Designing an antibody Fv against Enhancing lycopene biosynthesis protein 1

The target was Enhancing lycopene biosynthesis protein 1 from Enterobacteriaceae.

Target sequence: MNWEIKNMLVCPDSGTAYAVAASPGDLDIIVWYKGSYFLRPGNMLTTSDLGLFVNGRQRDIELISCFPYTNSLWLYFQVRTECPGNNNQLLTNCPCEARCLFPYCPYGVPHNTPCLVT

Starting Fv, with VH and VL each numbered sequentially: VH: QVQLKESGPGLVAPSQSLSITCTVSGFSLAYYNISWIRQPPGKGLEWLGVIYRNGYKEYNSAFLSRLSISKDNSKSQVFLKMNSLQTDDTAIYYCVRHIFNALDVWGAGTTVTVSS VL: DVLMTQTPLSLPVSLGDQASISCRSSQSLDLFPEFTFLEWYLQKPGQSPQLLIYKVSNRASGVPDRFSGSGSGTDFTLKINRVEAEDLGLYYCFQSTLATFTFGGGTKLEIK

Backbone model:
């Protein structure tokens, strides 16, 4: 089964992530997952008995749950997952890295920048 | 240093509109959600609404018909407008920053008195 | 809307006592894992509220370990071991799991 990833969110306070996945002729789903690999728009996700493949390579992705896509459910997750990168406004540093559970930033931003909140 | 400062009219007549400006410093409104909260004299806290970092808004259902929240990221300002004020709208009004949905940093508040 | 019922309304204590404050929601706040946004705030006289506990049980930075939060579903508790004079004031629970976001009615912690 092949899915095109249309959107992504990361949840820094849980260390988990969400993606919108689409397949021709099927309803879109929201995938909730964890692991060391983050699904990005344009990725092709293949599900098989051998594991999860992204663009033909096996990746460390553990599915937690799936939800039927609706605009309102995606908006709920979007506004409550507080990573600046989820809004495409990430700059060269992360303002809240001290509260982020990701050992490496899913958006490639250095964790060494001081958080503005204490 | 993260700060939020409310600036409001102080005294407003009944049936008039309230406008309060929250000026923030030390962080970007593009990255953080901001709530408005009020506290009537001698009473508890009441959540009025939130403006999310992406510009979307949610309001307390009791205020939907008369409350508006907006912001200008380039000016570091968040705006509260409330129409049709009555005497029971007398309160201290706070703007408050969210972090991981918690209300982490509060402004000092501005007192609004609705009286003839 | 989610109604937050906070008890007691007033809690007189002696310094050094344990205090316990209850917050009950009209709906479960455990809608999605990792999205149980239930917080506790302290408002000292003449001050803006300050965050004590977030996501049910996590202490905010600088909050003494005598404060602890617990609960799930509809029932949540703030405990204060060995109450100190600086702990006196108004305590509020708050949920931001579901809009409209709602505060509890408040609990005044005061000396007997």

Every structure and effect described here was computed from a predicted model of the complex, and none was measured.

1. VH E58N/VL S61T was predicted to make the binder less potent at binding the target. VH Glu58, in CDR-H2, had formed a salt bridge with target Arg80, whereas the neutral Asn made no lasting contact. VL position 61, in CDR-L2, stayed off the interface as either Ser or Thr. The lost charge pair was the likelier cause, and a new hydrogen bond from the VL Leu98 backbone to Arg80 apparently did not compensate. The starting design remained the running best.

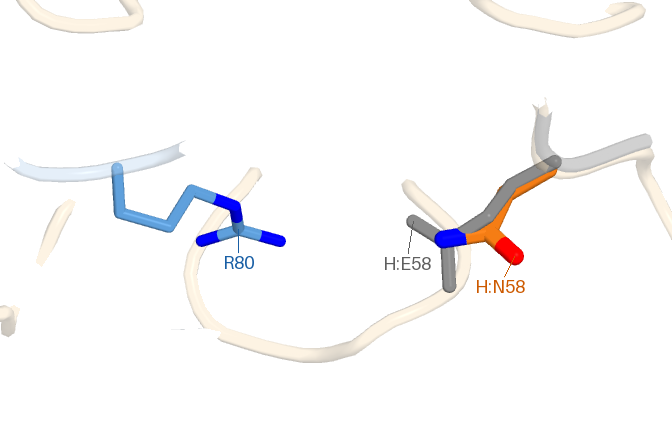
VH E58N beside target Arg80, with the old side chain in gray, the new one in orange and the target in blue. These views use one predicted model apiece and draw its polar contacts as dashes; the text goes by what most predictions agree on, which may be fewer bonds.

2. The VH G26A variant was set against the running best, and its predicted binding was about the same. Neither Gly nor Ala at this CDR-H1 position engaged the target, so the added methyl group had little to offer. Elsewhere, VL Tyr54 replaced VH Ile99 against target Arg99. The edit was not kept.

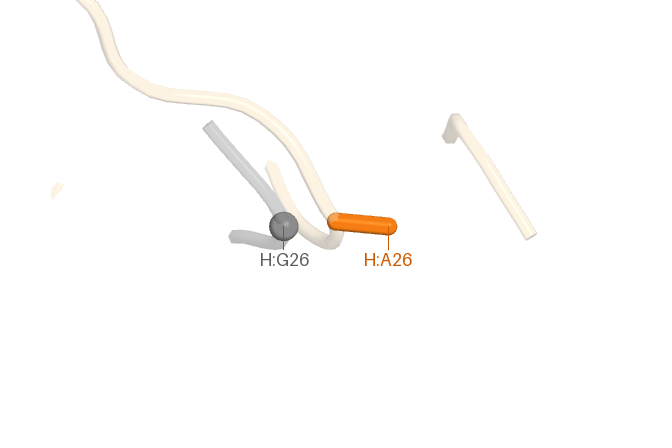
VH G26A, with no target residue near enough to be drawn.

3. For the candidate carrying VL Y54T/A99S, the modelled association was favored over the running best. Framework position 54 had no persistent target contact before or after, and position 99 in CDR-L3 only grazed target Arg80 as either Ala or Ser. VH Asn33 even lost its hydrogen bond to target Glu82. The contacts did not explain the gain, and neither edit could be credited alone. Both were carried forward.

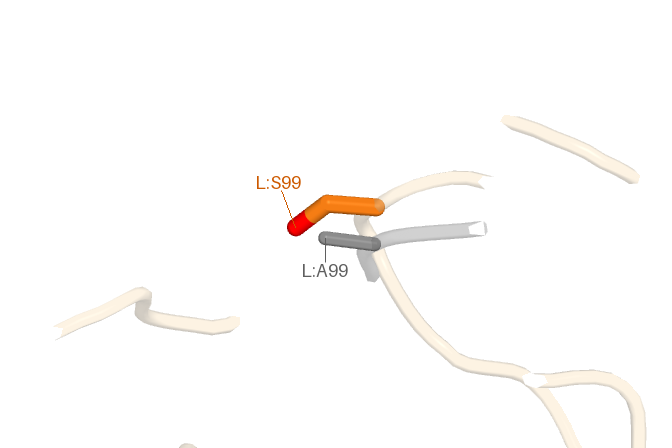
VL A99S, with no target residue within drawing range.

4. VH Y52Q/VL F37W against the running best gave a large advantage in predicted binding to the running best. VH Tyr52 in CDR-H2 had rested on target Val79, and VL Phe37 in CDR-L1 on target Arg80, neighbors in a helix. The variant could not be placed reliably on the target, so its contacts were unknown. Gln may have been a poor substitute for a ring against valine, or Trp may have been too bulky beside Arg80. Both edits were dropped.

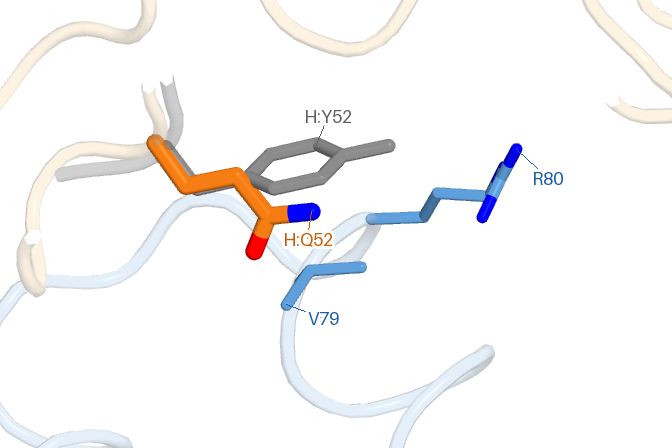
VH Y52Q laid onto the earlier design's pose, with target Val79 and Arg80.

5. Against the running best, VL F37L was predicted to leave the Fv a better binder. Leu made only glancing contact with target Arg80, where Phe had lain against it. VL Phe101 also came away from Arg80, while VH Arg53 gained a hydrogen bond to target Asn87. Since this edit came alone, the gain belonged to it. A smaller hydrophobic side chain perhaps let the Fv settle more comfortably around the arginine, which would also fit the poor showing of the candidate with Trp here. Leu37 was kept.

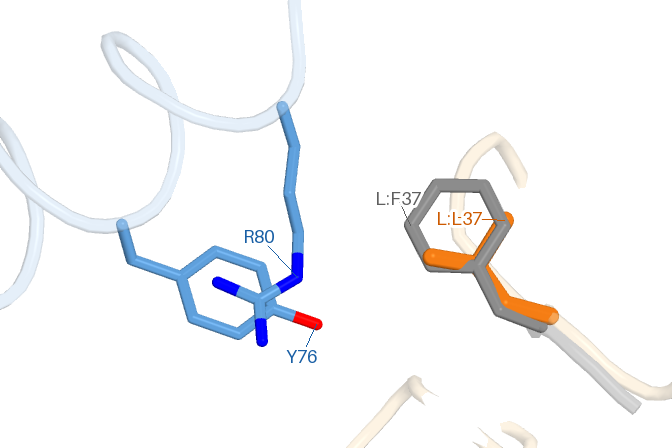
VL F37L with target Tyr76 and Arg80.

6. VH R53M/F100H rendered the binder more potent in the prediction. In CDR-H2, Arg53 had hydrogen-bonded to target Asn87 and the backbone of Gln78 and Thr81. Met gave up those bonds and lay against target Glu82 and Pro84, while VH Asn54 took over the bond to Asn87. In CDR-H3, Phe100 had contacted target Pro12, Asp13, Glu82, Ala98 and Arg99. His stayed against Asp13 and Arg99, kept the main-chain bond to Glu82 and added a hydrogen bond to the Arg99 backbone. A polar ring plausibly suited these charged loops, as Met suited the proline, though their contributions could not be separated. The pair became part of the running best, despite losing a salt bridge between VH Arg97 and target Glu97.

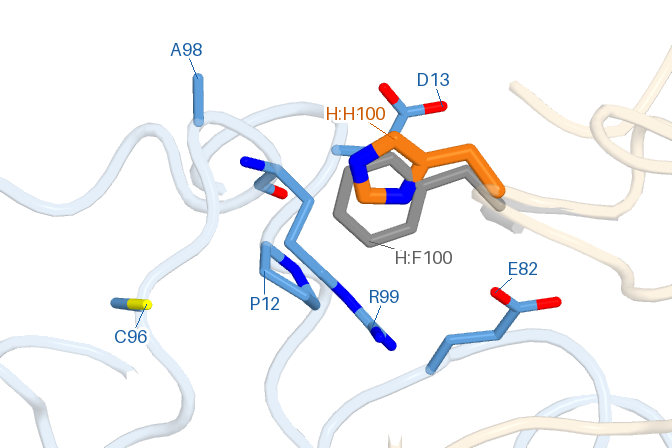
VH F100H among target Pro12, Asp13, Glu82, Cys96, Ala98 and Arg99.

7. The VH I99M/H100G variant was compared with the running best, and its computed binding was far inferior. Met99 lay against target Arg99 much as Ile had. Gly100 retained the main-chain bond to target Glu82 but lost the histidine's contacts with Asp13 and Arg99. Removing that side chain probably left a gap and loosened CDR-H3, although a cost from Met could not be excluded. The return of the salt bridge between VH Glu58 and target Arg80 did not rescue the candidate, and it was discarded.

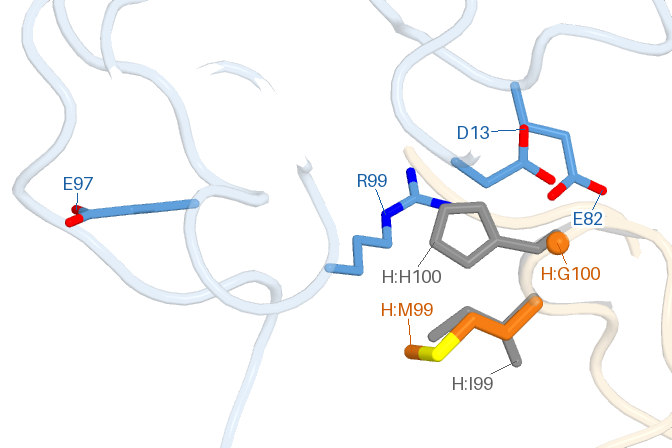
VH I99M/H100G with target Asp13, Glu82, Glu97 and Arg99.

8. With VH Y56F/VL F101Y, the expected association was on par with the running best. Phe56 in CDR-H2 covered target Leu75 as Tyr had, suggesting that the ring mattered more than the hydroxyl. Tyr101 in CDR-L3 kept its contact with target Arg80 and added a hydrogen bond to it. VL Glu34 also gained a bond to target Tyr18, while VH Met53 left target Pro84. New hydrogen bonds often just replace bonds to water, which may be why there was no net benefit. Neither edit was retained.

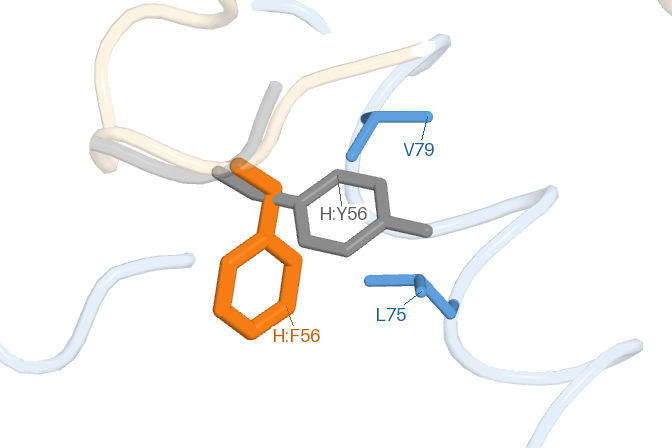
VH Y56F with target Leu75 and Val79.

9. VH H100N/VL F32Y against the running best was a tie in predicted binding. Asn100 lost the histidine's contacts with target Arg99, but it hydrogen-bonded to Asp13 and preserved the main-chain bond to Glu82. VH Tyr32 came into contact with Arg99 instead. In CDR-L1, the new VL Tyr32 occupied the same hydrophobic patch as Phe, formed by target Phe67, Leu73, Tyr76 and Phe77. Taken with the Gly result, this suggested that VH position 100 needed a side chain reaching the target, though not necessarily a ring. The running best was unchanged.

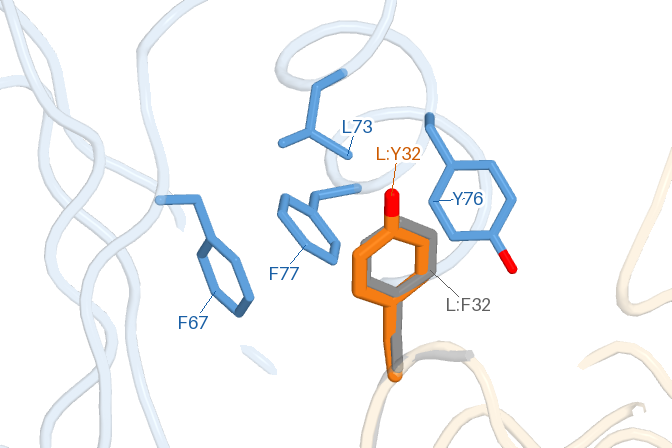
VL F32Y against target Phe67, Leu73, Tyr76 and Phe77.

10. VH Y31D was predicted to leave binding essentially unchanged. Tyr31 in CDR-H1 had spanned target Pro84, Leu91 and Pro95, and the shorter Asp reached only the prolines. Meanwhile VH His100 gained contact with target Ala98 and a hydrogen bond to its backbone. Either the Leu91 contact was worth little or this adjustment offset its loss. Tyr31 stayed.

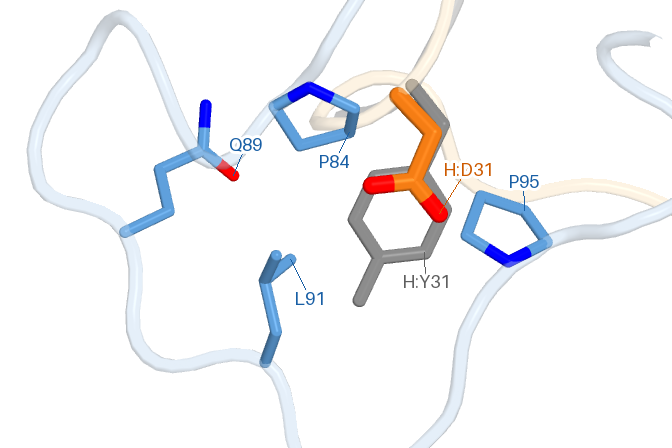
VH Y31D with target Pro84, Gln89, Leu91 and Pro95.

11. VH I99E made the modelled binder neither more nor less potent. Ile99 in CDR-H3 had leaned on target Arg99. Glu might have paired with that arginine, but it only brushed Arg99 and Glu82 and formed no salt bridge, perhaps because the nearby acid offset the attraction. VH His100 gained a hydrogen bond to target Asp13, while VH Asn101 lost its close fit against target Arg80. The position appeared tolerant, and the edit was not adopted.

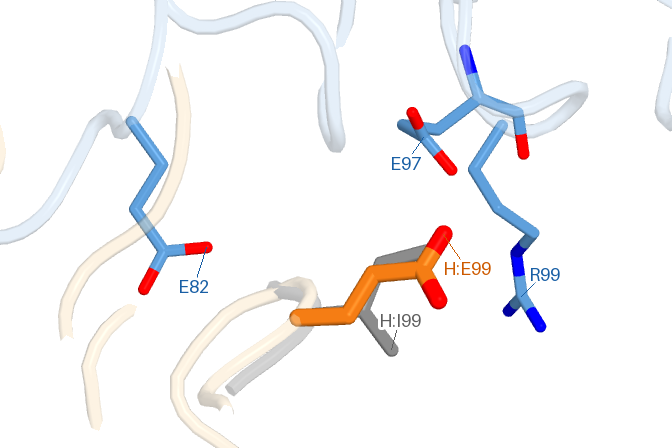
VH I99E with target Glu82, Glu97 and Arg99.

12. The VH N54L/VL L37K variant was weighed against the running best, and its predicted binding was much weaker. Leu54 in CDR-H2 still touched target Asn87 but could not hydrogen-bond to it as Asn had. VL Lys37 gave up the leucine's light contact with target Arg80 and only skimmed Asp13. VH Asn101 also lost its hold on Arg80, including the hydrogen bond to its backbone. A positive charge beside that arginine may have disturbed the center of the interface, though the Leu54 edit could have shared the blame. Both were rejected.

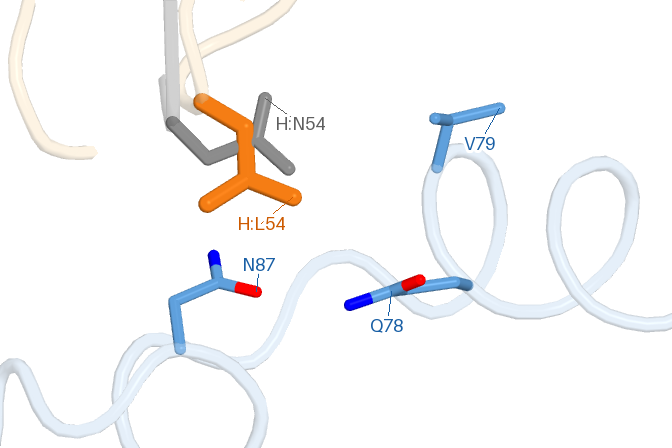
VH N54L with target Gln78, Val79 and Asn87.

13. For the candidate carrying VH Y31F/VL F35D, the computed association was disfavored relative to the running best. Phe31 preserved the tyrosine's contacts with target Pro84, Leu91 and Pro95 and added a main-chain bond to Arg99. In CDR-L1, Phe35 had lain against target Tyr76, Phe77 and Arg80. Asp lost all of this and brought a negative charge close to target Asp13, and VH Asn101 again lost its bond to the Arg80 backbone. Since position 31 had tolerated a harsher change, F35D was the probable culprit. Neither edit was carried forward.

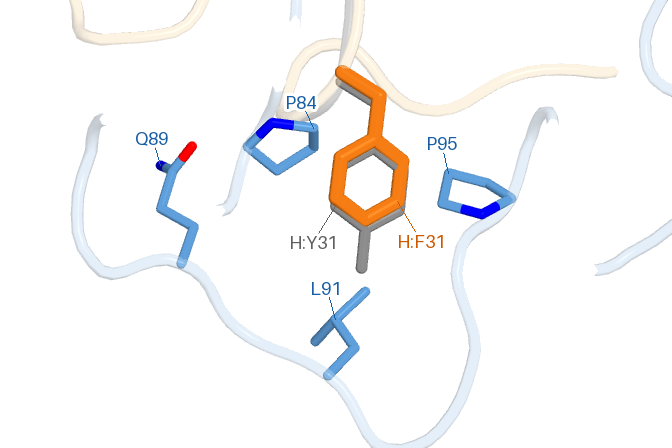
VH Y31F with target Pro84, Gln89, Leu91 and Pro95.

14. VH Y32R/N33T against the running best gave the advantage in predicted binding to the variant. In CDR-H1, Tyr32 had made only marginal contact with target Glu97, whereas Arg formed salt bridges with both Glu82 and Glu97. Thr33 gave up the hydrogen bond that Asn had been making to Glu82 and sat lightly against it and Val79. VH Ile99 and His100 both gained contact with target Ala98, while VH Asn54 lost its bond to target Asn87. A long cationic side chain between two acids was the most plausible source of the gain, although Arg32 was never tested alone. Both edits were kept.

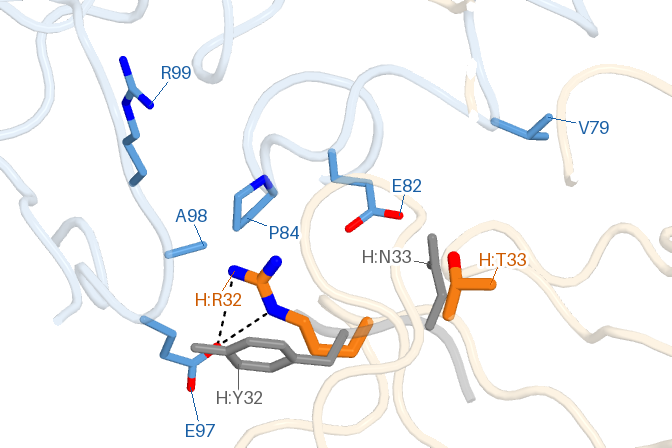
VH Y32R/N33T with target Val79, Glu82, Pro84, Glu97, Ala98 and Arg99.

That last candidate was the best overall and was predicted to bind far better than the starting design, with a confidently modelled interface. It carried VH Y32R/N33T/R53M/F100H and VL F37L/Y54T/A99S.

Final sequence: VH: QVQLKESGPGLVAPSQSLSITCTVSGFSLAYRTISWIRQPPGKGLEWLGVIYMNGYKEYNSAFLSRLSISKDNSKSQVFLKMNSLQTDDTAIYYCVRHIHNALDVWGAGTTVTVSS VL: DVLMTQTPLSLPVSLGDQASISCRSSQSLDLFPEFTLLEWYLQKPGQSPQLLITKVSNRASGVPDRFSGSGSGTDFTLKINRVEAEDLGLYYCFQSTLSTFTFGGGTKLEIK

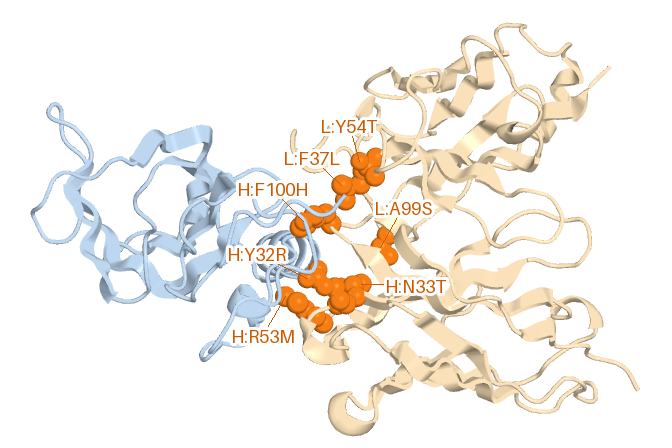
The final complex, with the target in pale blue, the binder in pale orange and the side chains that differ from the start as orange spheres.

The predictions favored a binder that covered the target helix around Leu73 to Arg80 with hydrophobic side chains. Aromatic rings at VL 32 and 35 met the Tyr76 and Phe77 surface, while those at VH 52 and 56 met Val79 and Leu75. Beside target Arg80, Leu was preferred to Phe at VL 37, and VH Asn101 bonded to the Arg80 backbone and to Glu82.

On the target's charged loops, the favored design placed Arg at VH 32 between Glu82 and Glu97, and VL Lys55 against Asp13. It had a polar side chain at VH 100, with His and Asn appearing comparable, and Met at VH 53 against Pro84. VH 31 and 99 accepted quite different residues. Judging from paired edits, the predictions argued against Gly at VH 100, an acid at VL 35 near target Asp13, and Trp or Lys at VL 37. They also advised caution in replacing VH Tyr52, Asn54 or Glu58.